Interviewer: The target is RNA polymerase subunit sigma-24 from Actinomycetota: MAQIEGLVERLYRERYVGFRNALAPVVGSREAAHDVVQEAFANALAEVGKLRRAESLAPWVWQIALRIALRQRRRGMEIEIPADLSILDEERDPALAAAVRSLPPQRRLVLFLRYYADFTYGEIAEALGIAEGTVAATLSQAHAALLDQLISEEVAR

The starting design is a 64-residue minibinder: METLEELVRRFFESEGDEALEIIEELEERLDEVDPESEEAKQLVNALVALVGFYRFFGGSAASR

This is the structural model for those sequences.
């Protein structure tokens, strides 16, 4: 359908930044993530006729992008942390970075997904196999813990 | 077959090769499902979450 090509264009305009931000840690930079997203959308346009349902477009393009990103990641998970992409800017706010790193892994993951990768509560729930209420509770607990730690440090100065 | 929640829990309890094997298991599942299914959507989001977390924080257990 000619309308489905218009849907791909609309998806790009609406989701490009979110896709790039979510893939940047996977590939190691925003610049590399940009290239991955561009290639994914080009492939999607070329093959959009294979799609059976319009509502599957976003996850289908996302799957293409992930496959490209994982190909680039290949050599295992030996990590250079992408400092440019970290919400943990230790040079600018070392107290916040330390507070986030002190949280239990589940709280850190949910903060990362919500605020860096721009996942909705529903998307986080799906990714982790948990209920949305659990996502909300985990975020609330993370915010409270960060606030308490940062307030305590401010008072102790 | 482990559920997604069970795999995610194991990922955070593991280190090194086991965490990477869990990511490979998810990749294999993604290759086997209908790309238009809800399961494919869940697997893609899970892979971004776990791979992104691993690279962003430098590991799966993330410095206990």
């Amino acid at each position: 359908m000619a309308q489905i090509e218009g849907l791909v264009e609309r998806l790009y305009r609406e989701r490009y930044v979110g896709f790039r931000n979510a893939l940047a840690p996977v590939v190691g930079s925003r610049e590399a993530a940009h290239d991955v997203v561009q290639e994914a959308f080009a492939n999607a346009l070329a093959e959009v006729g294979k799609l059976r349902r319009a509502e599957s477009l976003a996850p289908w393009v996302w799957q293409i992008a992930l496959r490209i990103a994982l190909r680039q990641r290949r050599r295992g998970m030996e990590i250079e942390i992408p400092a440019d992409l970290s919400i943990l800017d230790e040079e600018r706010d070392p107290a916040l970075a330390a507070a986030v790193r002190s949280l239990p892994p589940q709280r850190r993951l949910v903060l990362f997904l919500r605020y860096y990768a721009d996942f909705t509560y529903g998307e986080i729930a799906e990714a982790l196999g948990i209920a949305e209420g659990t996502v909300a509770a985990t975020l609330s607990q993370a915010h409270a813990a960060l606030l308490d730690q940062l307030i305590s440090e401010e008072v102790a100065r | 077959m482990e559920t997604l929640e069970e795999l995610v829990r194991r990922f955070f309890e593991s280190e090194g090769d086991e965490a990477l094997e869990i990511i490979e298991e998810l990749e294999e599942r993604l290759d086997e499902v209908d790309p238009e299914s809800e399961e494919a959507k869940q697997l893609v989001n899970a892979l971004v979450a776990l791979v992104g977390f691993y690279r962003f924080f430098g590991g799966s257990a993330a410095s206990r």

Where do they meet?

Designer: The binder's third helix lies against nonpolar target residues, including W62, L66, L109, F112 and F119. Acidic residues in and just after its second helix face the target's R52, R53, R67 and R73. All structures and binding effects here are computed, and only experiments could confirm them.

Interviewer: What happens in the first step, E5K with F57Q?

Designer: Predicted binding is reduced. Originally the binder's E5 rests on the target's I130, and its F57 on L88, R108 and F112. The mutant has no reliable placement, so its contacts are unknown, and neither mutation can be singled out.

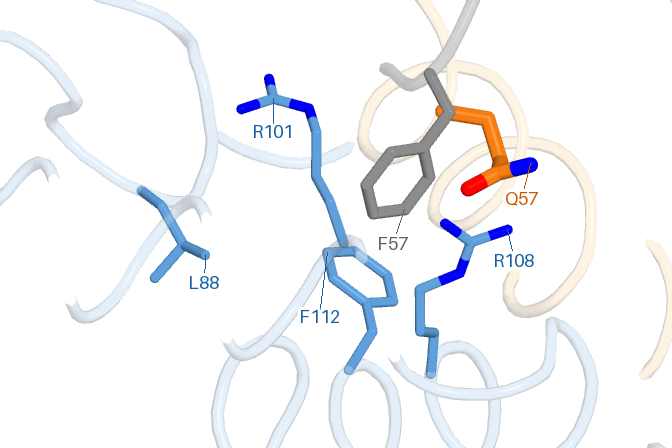
F57Q near target L88, R108 and F112, with the old side chain gray, the new one orange and target residues blue. The close-ups each come from a single predicted structure, whose polar contacts are dashed; a bond that most other predictions lack is treated as absent in the text.

Interviewer: And F57I alone?

Designer: Predicted affinity is lower, again without a trustworthy bound structure. Isoleucine is still hydrophobic, so the patch formed by the target's L88, R108 and F112 may need the reach or flat face of a ring.

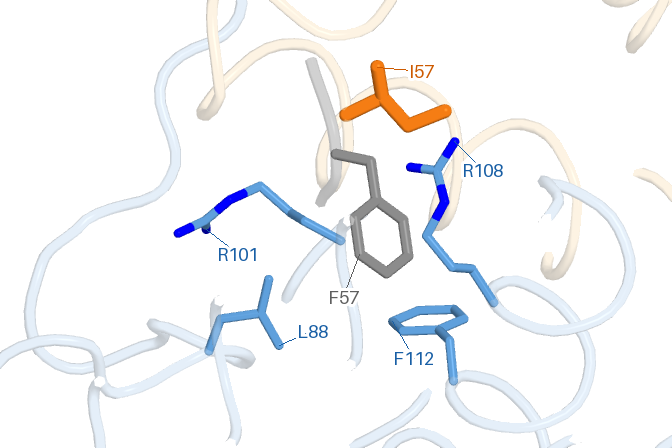
F57I beside target L88, R108 and F112.

Interviewer: What about E27S with F57E?

Designer: That is a poorer predicted binder, with an uncertain placement. Serine cannot keep E27's salt bridge to the target's R73, and glutamate puts charge where the ring was. Either could matter, and the starting sequence remains the working design.

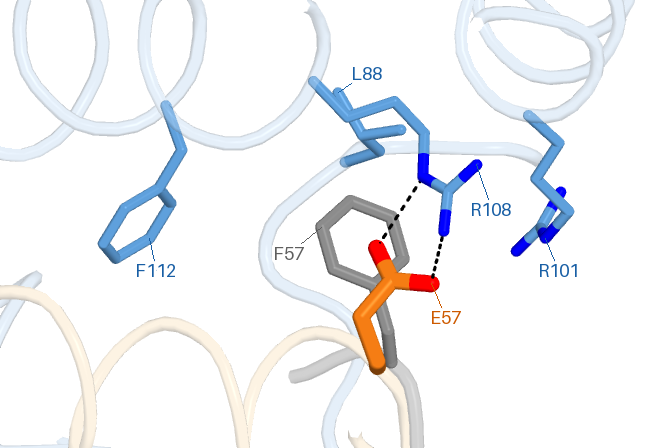
F57E beside target L88, R108 and F112.

Interviewer: How does E5M with V44L fare?

Designer: Predicted binding is reduced. The binder's V44 sits against the target's W62, Q63 and L66, where leucine might be too bulky. But no dependable structure emerges, and position 5 changes too.

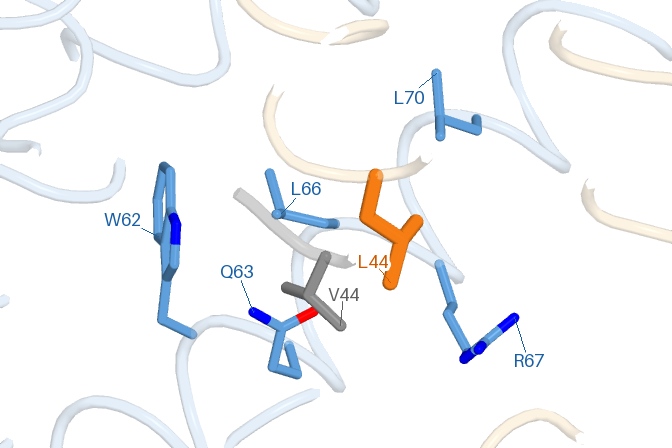
V44L among target W62, Q63 and L66.

Interviewer: What do L4V and G52A do together?

Designer: They give a better predicted binder, which becomes the working design. Shortening the binder's L4 loses its contact with the target's L128. In the third helix, G52 only grazes the target, whereas alanine presses against P25 and F112. Its methyl group plausibly fills a gap and steadies the helix, though the gain belongs to the pair.

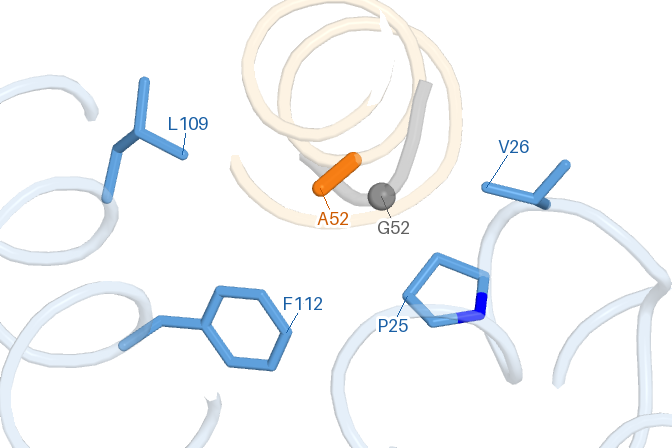
G52A near target P25, V26 and F112.

Interviewer: What does N45F do on that background?

Designer: Predicted affinity is higher, and the mutation is kept. Asparagine, in the third helix, hydrogen-bonds to the target's W62 and touches F119. Phenylalanine gives up the bond but contacts both, along with P59, E123, E126 and A127. Burying that broad surface appears to be worth more than the polar link.

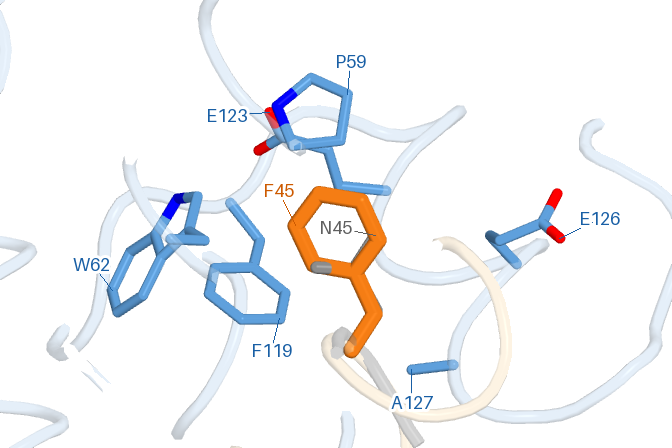
N45F among target P59, W62, F119, E123, E126 and A127.

Interviewer: And A40E?

Designer: Predicted binding is sharply reduced. Both alanine and glutamate merely brush the target's Q63, though the binder's P35 loses its backbone hydrogen bond to that residue. A larger, charged side chain may disturb the neighboring loop, but the contacts hardly explain so large a drop.

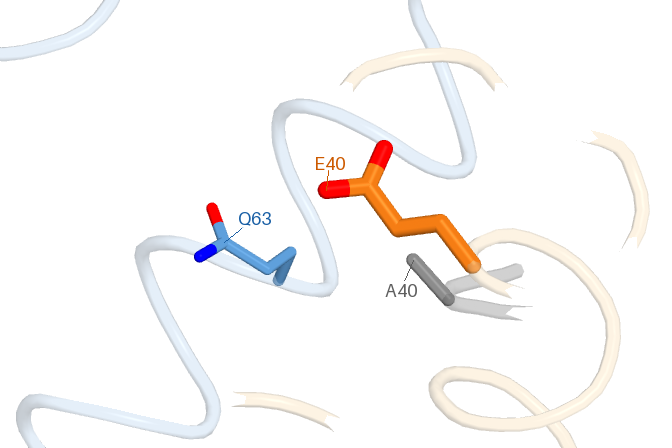
A40E beside target Q63.

Interviewer: What about V44T?

Designer: Predicted binding is essentially unchanged. Threonine has valine's branched shape and keeps the target's W62 and Q63, while losing L66. A hydroxyl seems tolerable here, but the working design keeps valine.

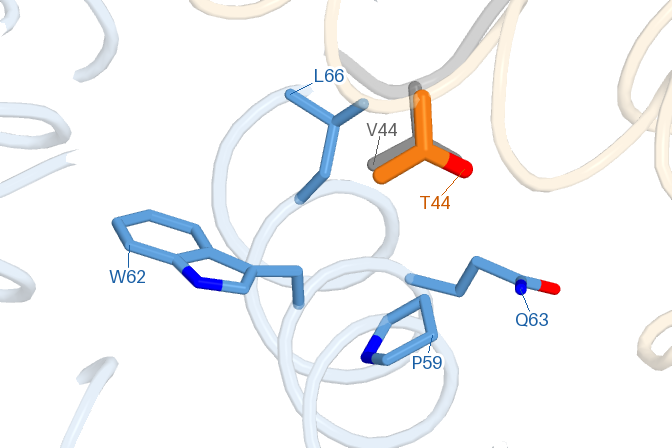
V44T among target W62, Q63 and L66.

Interviewer: How about E5K with E36L?

Designer: Predicted affinity is much lower. Lysine touches the target's G129 just as glutamate does. In the binder's loop, E36 forms a salt bridge with the target's R52, while leucine finds no lasting contact. Losing that charge pair is a plausible cause, but E5K may contribute.

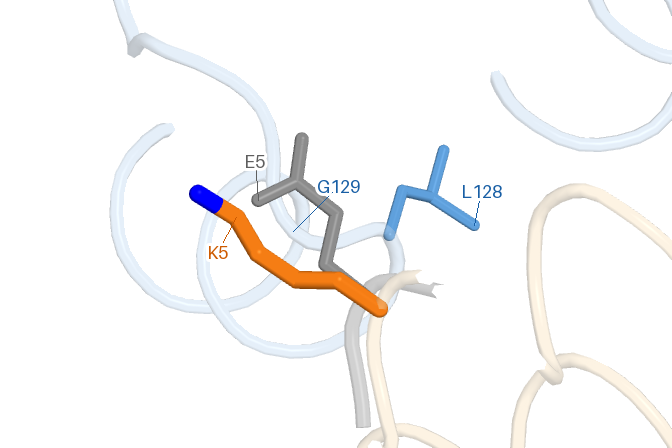
E5K near target L128 and G129.

Interviewer: What comes of L30R?

Designer: It is a far poorer predicted binder. L30, in the second helix, lies against the target's R67 and hydrogen-bonds to it through the backbone. Arginine loses these contacts and touches Q63 instead, whose bond to the binder's P35 disappears. Repulsion from R67 is a reasonable inference.

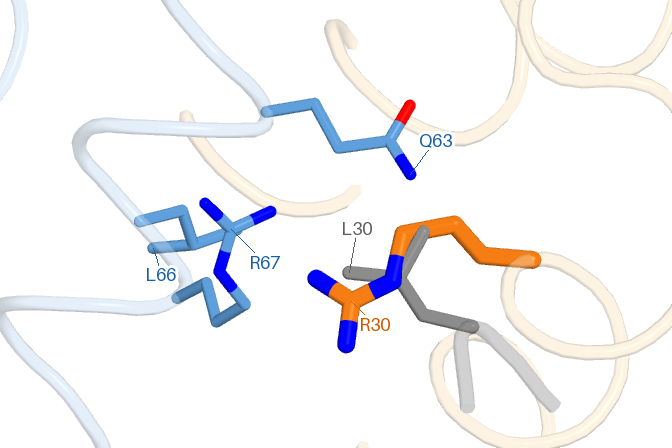
L30R near target Q63, L66 and R67.

Interviewer: And E5L by itself?

Designer: Predicted binding is reduced. Either side chain touches the target's G129 from the first helix, so the local contacts offer no explanation. Farther away, the binder's L30 loses its packing against the target's R67.

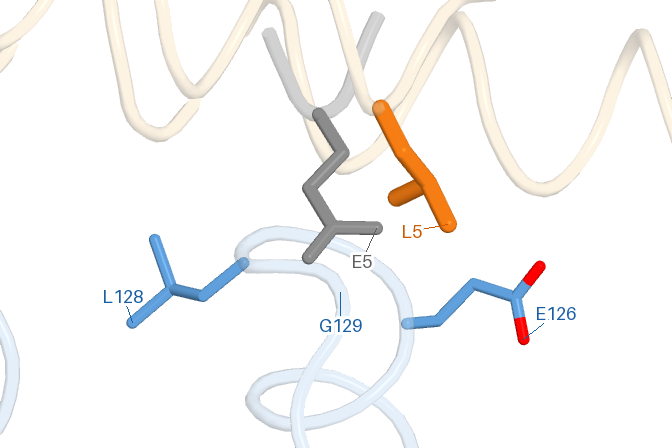
E5L near target E126, L128 and G129.

Interviewer: What does D31G do?

Designer: It lowers predicted affinity. The aspartate only skims the target's R67, and glycine makes no stable contact. An acid near that arginine may help even without close pairing, or glycine may loosen the end of the binder's second helix.

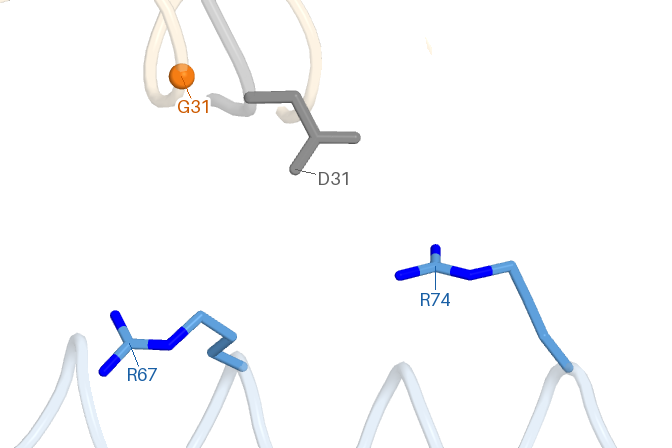
D31G near target R67 and R74.

Interviewer: What about R55Y?

Designer: Predicted binding is greatly improved, and this becomes the working design. Arginine, late in the third helix, hydrogen-bonds to the target's backbone at P25 and I79 and touches P25 and I81. Tyrosine instead lies against P25, V26 and R73. The ring probably suits that largely nonpolar surface, and it removes a positive charge near the target's arginines. The binder's E27 and D34 also gain salt bridges to R74 and R52.

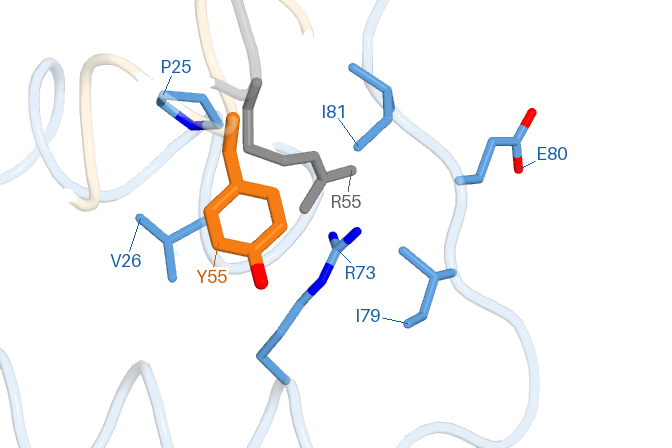
R55Y near target P25, V26, R73, I79 and I81.

Interviewer: And F12L with V48T?

Designer: Predicted affinity is about the same, so neither is adopted. Leucine keeps F12's contacts with the target's P105 and L109 and adds Q106. Threonine, like valine, meets the target's W62 and F119. Both seem tolerated, although opposing effects could cancel.

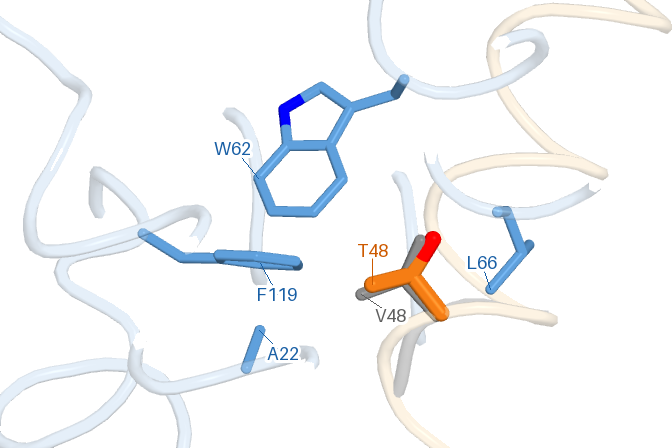
V48T among target A22, W62, L66 and F119.

Interviewer: What happens with Q42S?

Designer: Predicted binding barely moves, and glutamine stays. It scarcely reaches the target's E126 and G129, whereas serine hydrogen-bonds to E126. Such a bond may do little more than replace one to water.

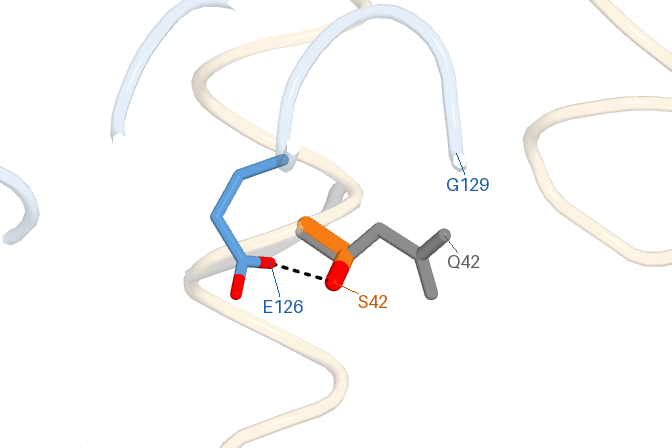
Q42S near target E126 and G129.

Interviewer: And K41A?

Designer: Predicted affinity is effectively unchanged. Lysine touches the target's P59 and E126, and alanine retains only P59. The long, charged side chain apparently adds little, and the working design stays as it is.

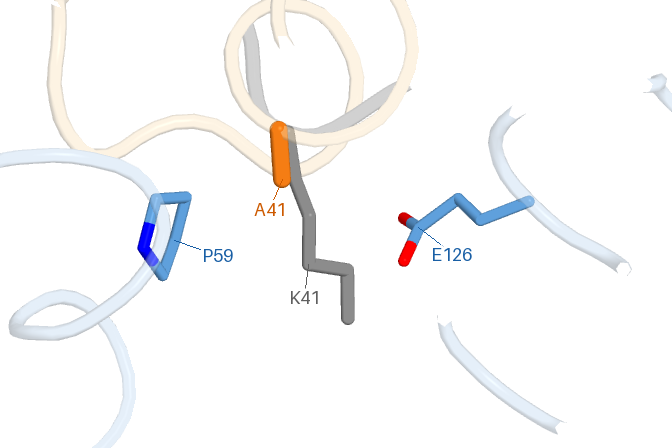
K41A near target P59 and E126.

Interviewer: Which design is best overall?

Designer: The one carrying L4V, G52A, N45F and R55Y. It is a far better predicted binder than the start, with a confidently modelled interface.

Its sequence is: METVEELVRRFFESEGDEALEIIEELEERLDEVDPESEEAKQLVFALVALVAFYYFFGGSAASR

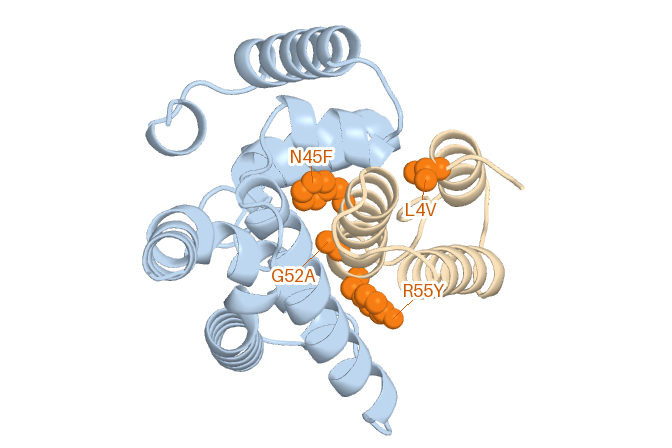
The final complex, with the target pale blue, the binder pale orange and side chains that differ from the start as orange spheres.

Interviewer: So what does this target want from a binder?

Designer: The predictions favor a third helix with rings in the right places: F45 against the target's W62 and F119, Y55 against P25, V26 and R73, and F57 by R108. The binder's F53 and F56, never varied, cover the target's L109 and F112 region. Between the rings, compact residues fit: valine or threonine at 44, valine at 48 and probably alanine at 52.

They also favor keeping the binder's L30 and its acids facing the target's arginines, D31 and probably E27 and E36. E5 is worth keeping, for unclear reasons, while positions 41 and 42 look permissive. The changes to avoid are arginine at 30, glycine at 31, glutamate at 40 and loss of the ring at 57.